# Nanobody mutations against ribosomal protein L26

The target is 60S ribosomal protein L26 from Cryptophyceae.

Target sequence: MKFSHQITRSKRKNRKKFSKSSSCERRRKMVSPLSKDLKIKYNVSSVPIRKEDEVQIIRGSFKGKRGKIVQCHRKNFHIFIDKIINAKTSKNSSYVPISPSNVIVTGINLNHDRKIFFSKKMSL

Starting nanobody, numbered sequentially: QVQLQESGGGLVQAGGSLRLSCAASGSSISDAWPGWYRQAPGKQREFVAISIDDGTRYAGSVKGRFTISRDNAKNTVYLQMNSLEPEDTAVYYCNVLEGRNEYWGQGTQVTVSA

Predicted starting complex, target first:
């Protein structure tokens, strides 16, 4: 009986388990920088973006516009911002998909989970 | 709606101490993160201190000299300022973050004379 083959298969299973942490990688891609004031206040340069956060667009056709995040699509790495719509026709409008890398967070919703996030980053 | 009223400012000699108070009304600060900012003449407003659930954070320029504290029963946050320097002269603002909302007081003047 060759235990080395079983050990090799177990290591491959363990590597597969670690590679299945793609949700952690998706959460990292759904991160936006904080505004200068918020960076100083919280001692954090960026934050996982969430519904209800306030953002300002810093790149693209809508540069300079501000709004509140209405939806986050983690699968496609897009966010949708209130009042940022594609008015192709007067009867139909749809939110413009925007990358989290093209916005900065200017307002946060400090709910329980966000408190835990910031507390860990601010803890000394 | 949270309303904030600062008090305790004034004129003090270098090396002296002051205790600022910020009374909140309209909502409890027990679930909020109260803090202090200051703005010197001709300068940008700067962070001073924040009280979080499990601790406090200070700007480097005031660490070791200033202490933020809170009394949830009185719905009040304090800033104890020791070893004051003329560079600490500013208008000090109370700030409270509650959910999506950020509230500011009108400020209290602190003047430190040499």
């Amino acid at each position: 009986m060759k235990f080395s083959h079983q050990i090799t298969r177990s290591k491959r299973k363990n590597r597969k388990k670690f590679s299945k942490s793609s949700s952690c990688e998706r959460r990292r891609k759904m991160v936006s920088p904080l505004s200068k004031d918020l960076k100083i206040k919280y001692n954090v340069s960026s934050v996982p973006i969430r519904k209800e956060d306030e953002v300002q667009i810093i790149r693209g056709s809508f540069k300079g516009k501000r709004g509140k995040i209405v939806q986050c699509h983690r699968k496609n790495f897009h966010i949708f911002i209130d009042k940022i719509i594609n008015a192709k026709t007067s009867k139909n409008s749809s939110y413009v998909p925007i990358s989290p890398s093209n916005v900065i967070v200017t307002g946060i919703n400090l709910n329980h989970d966000r408190k835990i996030f910031f507390s860990k980053k601010m803890s000394l | 709606q949270v309303q904030l009223q600062e008090s305790g400012g004034g004129l003090v000699q270098a090396g002296g101490s002051l205790r600022l108070s910020c009374a909140a009304s309209g909502s409890s600060i027990s679930d909020a993160w109260p803090g202090w900012y200051r703005q010197a003449p001709g300068k940008q407003r700067e962070f001073v201190a924040i009280s979080i659930d499990d601790g406090t954070r200070y700007a480097g320029s005031v660490k070791g000299r200033f202490t933020i504290s809170r009394d949830n029963a009185k719905n009040t946050v304090y800033l104890q300022m020791n070893s004051l320097e003329p560079e600490d002269t500013a208008v000090y603002y109370c700030n409270v973050l509650e959910g999506r909302n950020e509230y500011w007081g009108q400020g209290t003047q602190v003047t430190v004379s040499a």

Nothing here is measured: all structures and effects on binding are model predictions.

## Arg57 to Thr, Arg100 to Pro

With the starting nanobody as the reference, what follows from replacing these arginines in CDR2 and CDR3?

Result: The mutant scores below the reference and cannot be placed reliably. In the reference, Arg57 hydrogen-bonds to the target's Asn43 and Ile40 backbone, while Arg100 forms a salt bridge with target Glu52. Short, uncharged replacements may fail to reproduce these links, but either mutation could be responsible.

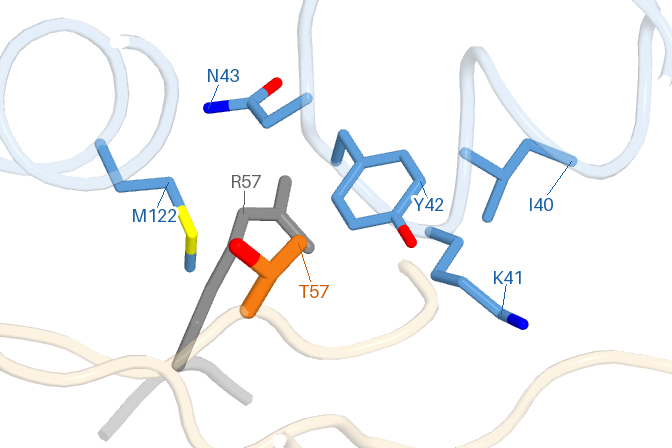
Arg57 to Thr near target Ile40, Asn43 and Met122, with the old side chain gray, the new one orange and target residues blue. Here and below, any dashes link polar atoms that lie close in one sampled model; the text follows the consensus of the predictions, so the two can differ.

## Asp31 to Tyr, Ile50 to Tyr

How do tyrosines fare at these CDR1 and CDR2 positions?

Result: The modelled interface deteriorates, and the pose becomes uncertain. Asp31 bonds to target Lys115 through its backbone, which tyrosine could also do. Ile50 lies against target Lys41 and Met122, where a ring might be too bulky, though neither mutation is tested alone.

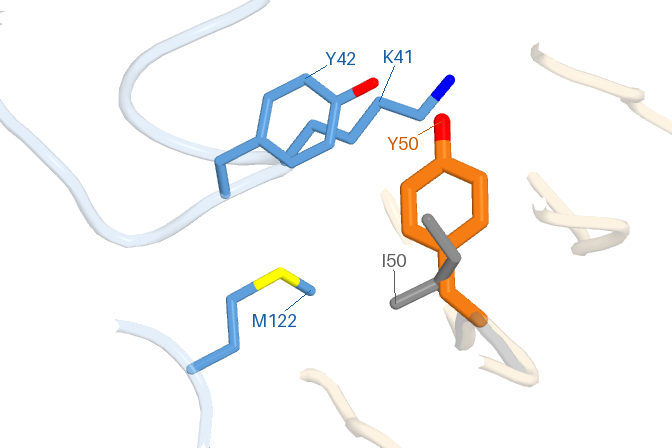
Ile50 to Tyr, overlaid on the reference pose, near target Lys41, Tyr42 and Met122.

## Trp33 to Phe

What does a smaller aromatic ring do in CDR1?

Result: This mutant scores below the reference, with no dependable pose. Trp33 nestles among the target's Tyr42, Leu110, Lys115 and Phe118. Phenylalanine offers less surface, which may matter in this particular background.

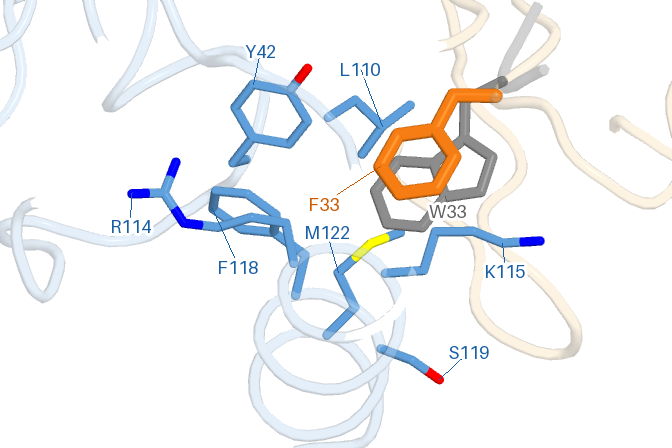
Trp33 to Phe among target Tyr42, Leu110, Lys115 and Phe118.

## Trp33 to His, Leu97 to Trp

What happens when CDR1 loses a tryptophan and CDR3 gains one?

Result: The modelled interface deteriorates, and the model settles on no clear arrangement. Trp33 and Leu97 both touch target Leu110. Histidine may be too polar for this hydrophobic patch, or tryptophan too large at 97.

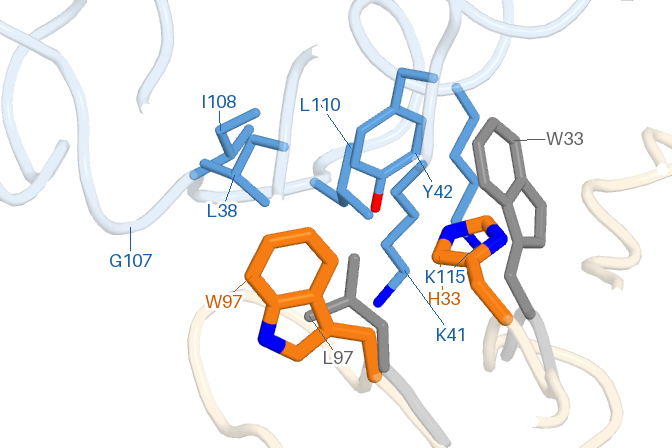
Leu97 to Trp and Trp33 to His near target Tyr42, Leu110 and Lys115.

## Glu98 to Asp

Does shortening this acidic CDR3 side chain matter?

Result: The mutant scores below the reference, and its placement is unreliable. Glu98 has no consistent contact with the target here, so the contacts offer no explanation.

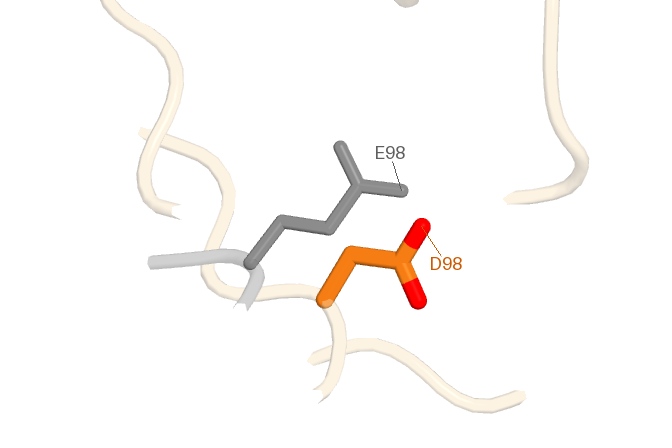
Glu98 to Asp, with no target residue near enough to draw.

## Ile52 to Leu

What comes of swapping this CDR2 residue for its isomer?

Result: The modelled interface deteriorates, leaving the pose in doubt. The binder's Ile52 rests against Ser119 and Met122 on a target helix. Leucine branches farther from the backbone, so shape may matter as well as hydrophobicity.

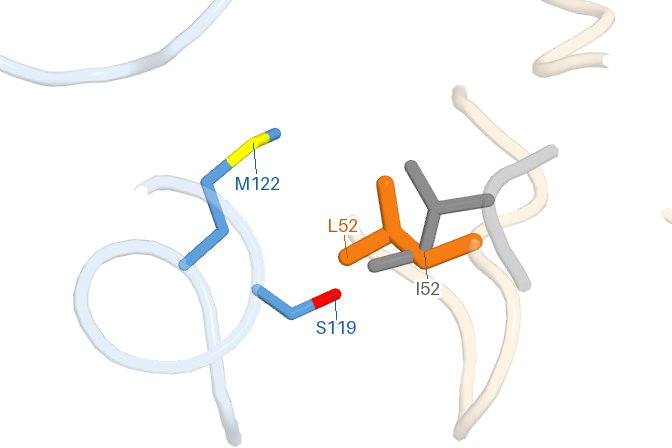
Ile52 to Leu beside target Ser119 and Met122.

## Leu97 to Trp, Arg100 to His

How does CDR3 respond to this pair of rings?

Result: The mutant scores below the reference and lacks a trustworthy pose. Tryptophan might crowd target Leu110, which Leu97 touches. Histidine, shorter and mostly neutral, is unlikely to keep Arg100's salt bridge with target Glu52. Their effects cannot be separated.

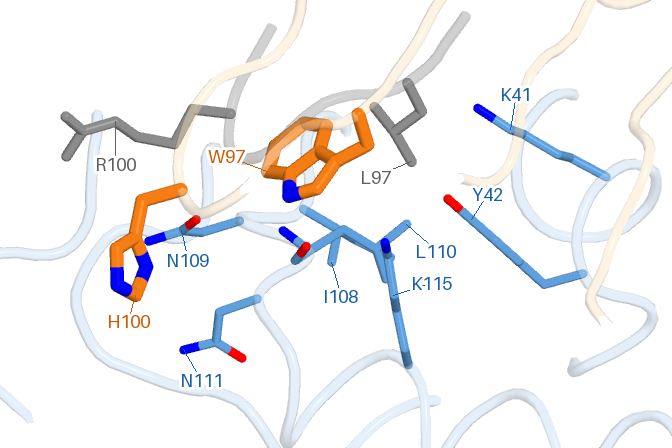
Leu97 to Trp and Arg100 to His near target Ile108, Asn109 and Leu110.

## Leu97 to Pro, Asn101 to Asp

What do a proline and an added negative charge do in CDR3?

Result: The modelled interface improves, and this mutant becomes the reference. Pro97 keeps the contact with target Leu110, and the binder's Arg57 gains a hydrogen bond to the target's Lys41 backbone. Position 101 has no lasting contact before or after. Proline may steady the loop, and aspartate may suit the positively charged target, but neither is isolated.

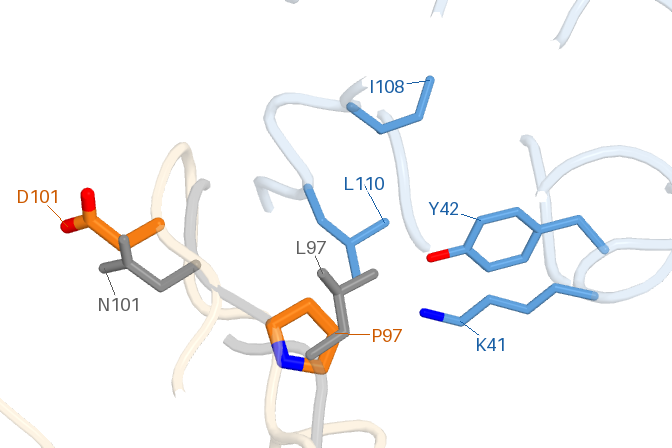
Leu97 to Pro and Asn101 to Asp, with target Tyr42, Ile108 and Leu110.

## Pro97 to Ile

Can a branched side chain stand in for the new proline?

Result: The mutant scores below the reference, so Pro97 stays. Both residues touch target Leu110, which suggests that proline contributes through its compact shape or its restraint on the backbone.

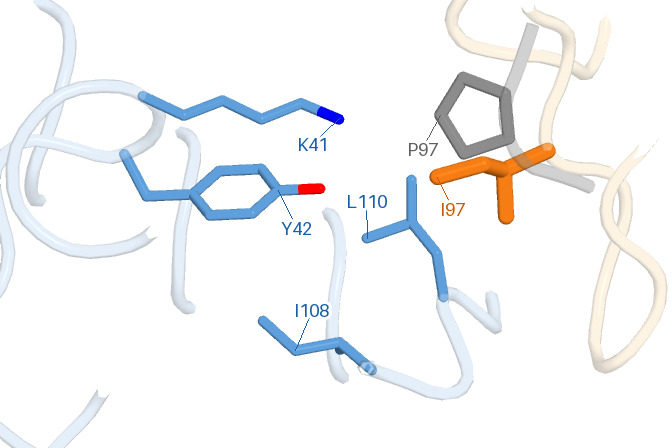
Pro97 to Ile near target Tyr42, Ile108 and Leu110.

## Trp33 to Phe, Ile52 to Val

What if hydrophobic residues in CDR1 and CDR2 shrink together?

Result: The pair scores above the reference and is carried forward. Phe33 retains the target's Tyr42, Leu110, Lys115 and Phe118 but gives up Met122, while Val52 touches Met122 and regains Ser119. Elsewhere, Ile50 reaches target Tyr42, Asp53 hydrogen-bonds to target Ser119, and Glu98 forms a salt bridge with target Lys115, although Arg57 loses its bond to target Lys41.

Smaller side chains may let the surfaces settle closer. Phe33 alone did worse in the starting nanobody, so its effect appears to depend on Val52, the CDR3 mutations or both.

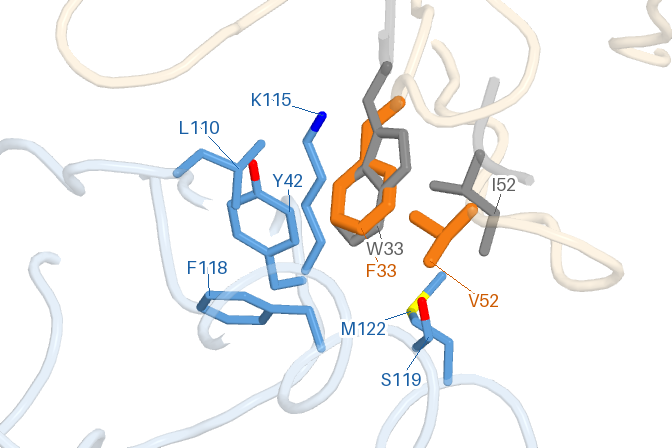
Trp33 to Phe and Ile52 to Val near target Tyr42, Phe118, Ser119 and Met122.

## Phe33 to His, Asp53 to Tyr

How do a histidine in CDR1 and a tyrosine in CDR2 fare?

Result: The modelled interface deteriorates sharply. His33 keeps only target Lys115, losing Tyr42, Leu110 and Phe118. Tyr53 trades the hydrogen bond to target Ser119 for contact with Lys115, Ile116 and Ser119. The lost hydrophobic contacts at 33 seem the likelier cause, though this pair cannot establish that.

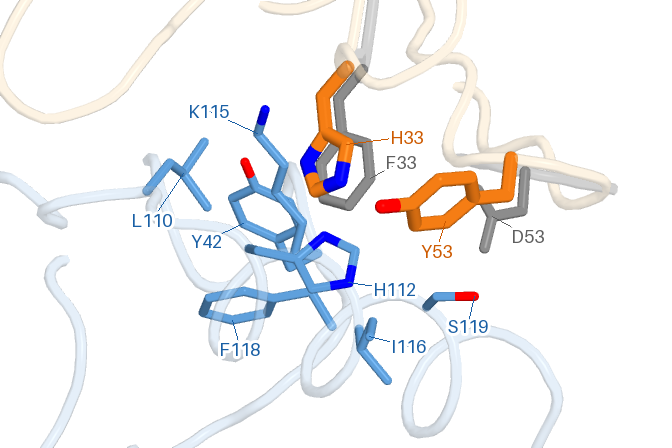
Phe33 to His and Asp53 to Tyr near target Tyr42, Lys115, Phe118 and Ser119.

## Arg57 to Asn

What does a short, neutral amide do at this CDR2 position?

Result: The mutant scores above the reference and replaces it. Asn57 gives up arginine's contact with target Asn43, still touches Met122, and hydrogen-bonds to the backbone of Lys41 as well as Ile40. Val52 now reaches target Phe118, while Asp53 loses its hydrogen bond to target Ser119. The amide plausibly fits the exposed backbone while removing positive charge from a lysine-rich neighbourhood.

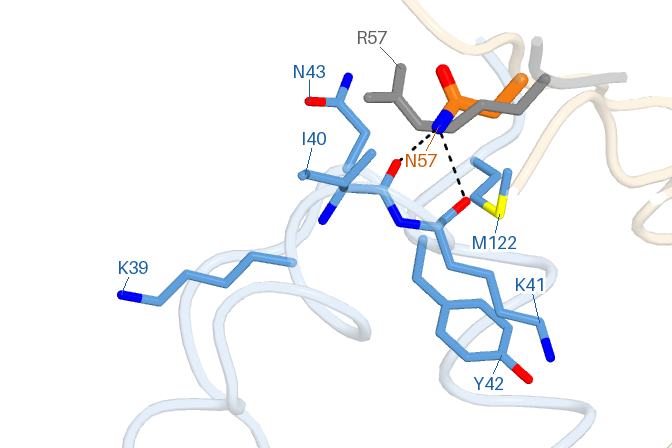
Arg57 to Asn near target Ile40, Lys41, Asn43 and Met122.

## Phe33 to Trp, Gly55 to Lys

What follows from restoring tryptophan in CDR1 and adding lysine to CDR2?

Result: The modelled interface deteriorates. Trp33 touches the same residues as Phe33. Where Gly55 only grazed target Met122, Lys55 bonds to the backbone of Ser119 and Met122 and touches Leu124. Asp53 recovers its hydrogen bond, but Val52 loses target Phe118 and Arg100 loses target Glu52. The additions may shift the binder at the expense of existing contacts.

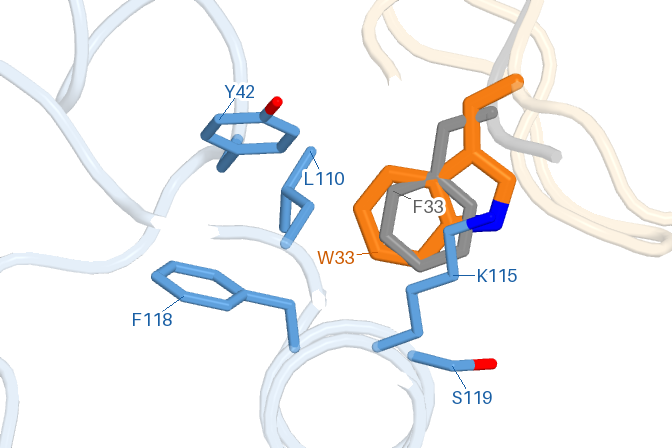
Phe33 to Trp among target Tyr42, Leu110, Lys115 and Phe118.

## Gly55 to Lys, Glu98 to Asp

How does the same lysine behave alongside a shorter acid in CDR3?

Result: The mutant scores about level with the reference, which stays. Lys55 leans on target Met122, and Asp98 preserves the salt bridge with target Lys115. Asp53 again bonds to target Ser119, and Val52 again loses target Phe118. Unless the mutations offset each other, Lys55 is tolerated, pointing to Trp33 as the previous mutant's liability.

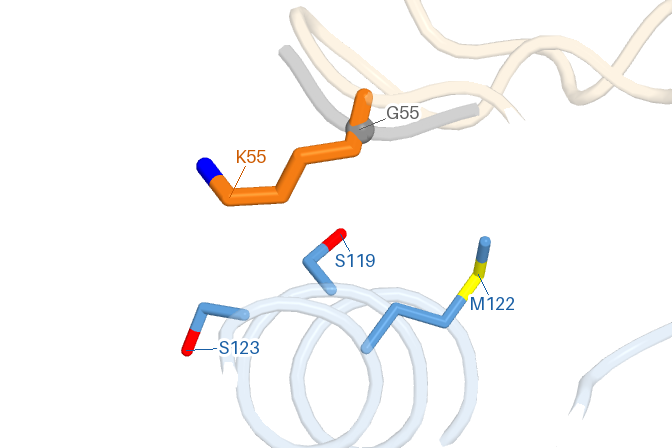
Gly55 to Lys near target Ser119, Met122 and Ser123.

## Ala32 to Gly, Phe33 to Met

What does greater flexibility in CDR1 bring?

Result: This mutant scores far below the reference. Position 32 only brushes target Lys115 either way. Met33 keeps the target's Tyr42, Leu110 and Lys115 but misses Phe118. Val52 also loses Phe118, and Glu98's salt bridge disappears. A flat ring may hold this region together better than methionine, although glycine could also loosen the loop.

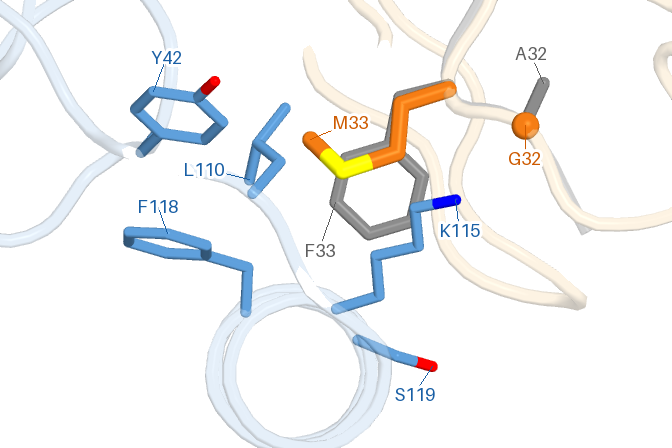
Phe33 to Met and Ala32 to Gly near target Tyr42, Lys115 and Phe118.

## Phe33 to Tyr, Thr56 to Leu

What if CDR1 gains a hydroxyl and CDR2 loses one?

Result: The modelled interface deteriorates markedly. Tyr33 keeps phenylalanine's contacts and adds a hydrogen bond to the target's Lys115 backbone. Position 56 still only skims target Met122, and Arg100 no longer rests against target Glu52. These changes hardly explain so large a drop; burying the hydroxyl may be costly, or Leu56 may disturb its loop.

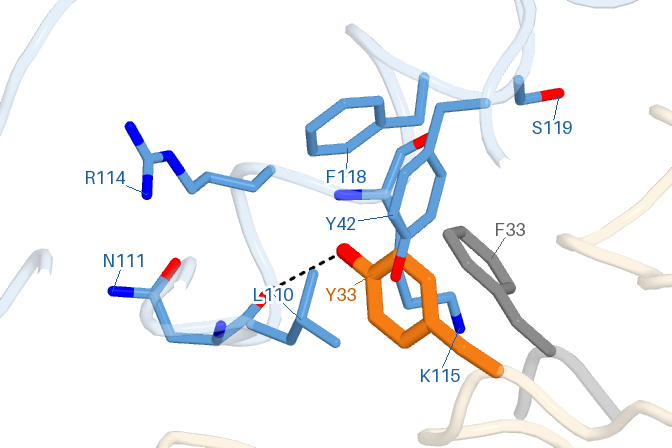
Phe33 to Tyr among target Tyr42, Leu110, Lys115 and Phe118.

## Asp53 to Tyr

What does this CDR2 tyrosine do on its own?

Result: The modelled interface is essentially unchanged in quality, and the reference stands. Tyr53 touches target Ser119, as aspartate did, and also Lys115, with which the binder's Asp31 gains a salt bridge. This tolerance suggests that His33 caused the earlier pair's steep fall, although that mutant still had Arg57.

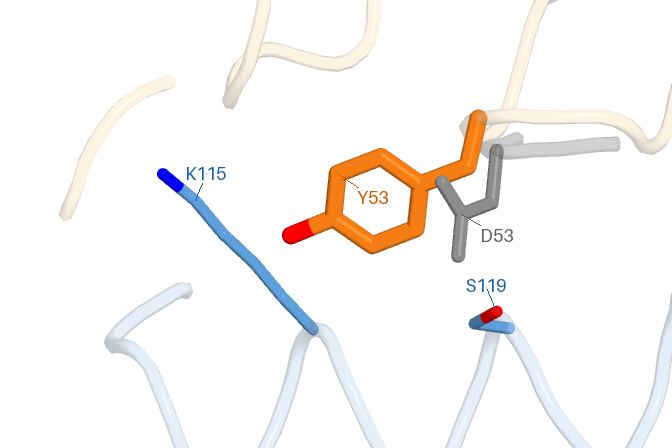
Asp53 to Tyr beside target Lys115 and Ser119.

## The final design

The best design carries Trp33 to Phe, Ile52 to Val, Arg57 to Asn, Leu97 to Pro and Asn101 to Asp. It scores far above the start, with moderate confidence in its predicted interface.

Final sequence: QVQLQESGGGLVQAGGSLRLSCAASGSSISDAFPGWYRQAPGKQREFVAISVDDGTNYAGSVKGRFTISRDNAKNTVYLQMNSLEPEDTAVYYCNVPEGRDEYWGQGTQVTVSA

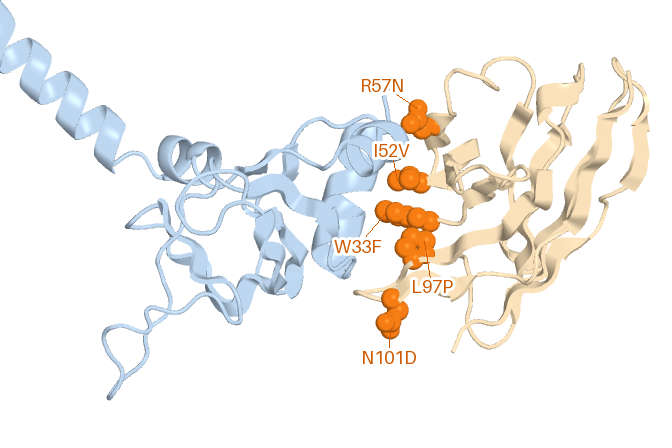
The final complex, with the target pale blue, the binder pale orange and side chains that differ from the start as orange spheres.

## What this target wants from a binder

The predictions favor a nonpolar aromatic ring at binder position 33, set among target Tyr42, Leu110, Lys115 and Phe118. Phenylalanine suits it when paired with a small, branched Val52 against target Phe118, Ser119 and Met122. They also favor a neutral amide at 57, bonding to the target's Ile40 and Lys41 backbone, and proline at 97 against target Leu110.

Around this core, the binder's Tyr37, Phe47 and Ile50 meet target Lys41, Gly99 pairs backbone to backbone with target Leu110, and the Asp31 backbone and an acid at 98 engage target Lys115. Arg100 lies by target Glu52 and Asn109 despite the like charge of nearby Lys68. Positions 53 and 55 appear tolerant.

The predictions disfavor leucine at 52 in the starting background and isoleucine at 97. Mutants with histidine, methionine or tyrosine at 33, tyrosine at 50, tryptophan at 97 or a replaced Arg100 also score lower, though always alongside another mutation. On this target, a close fit appears to count for more than extra bulk or an added hydrogen bond.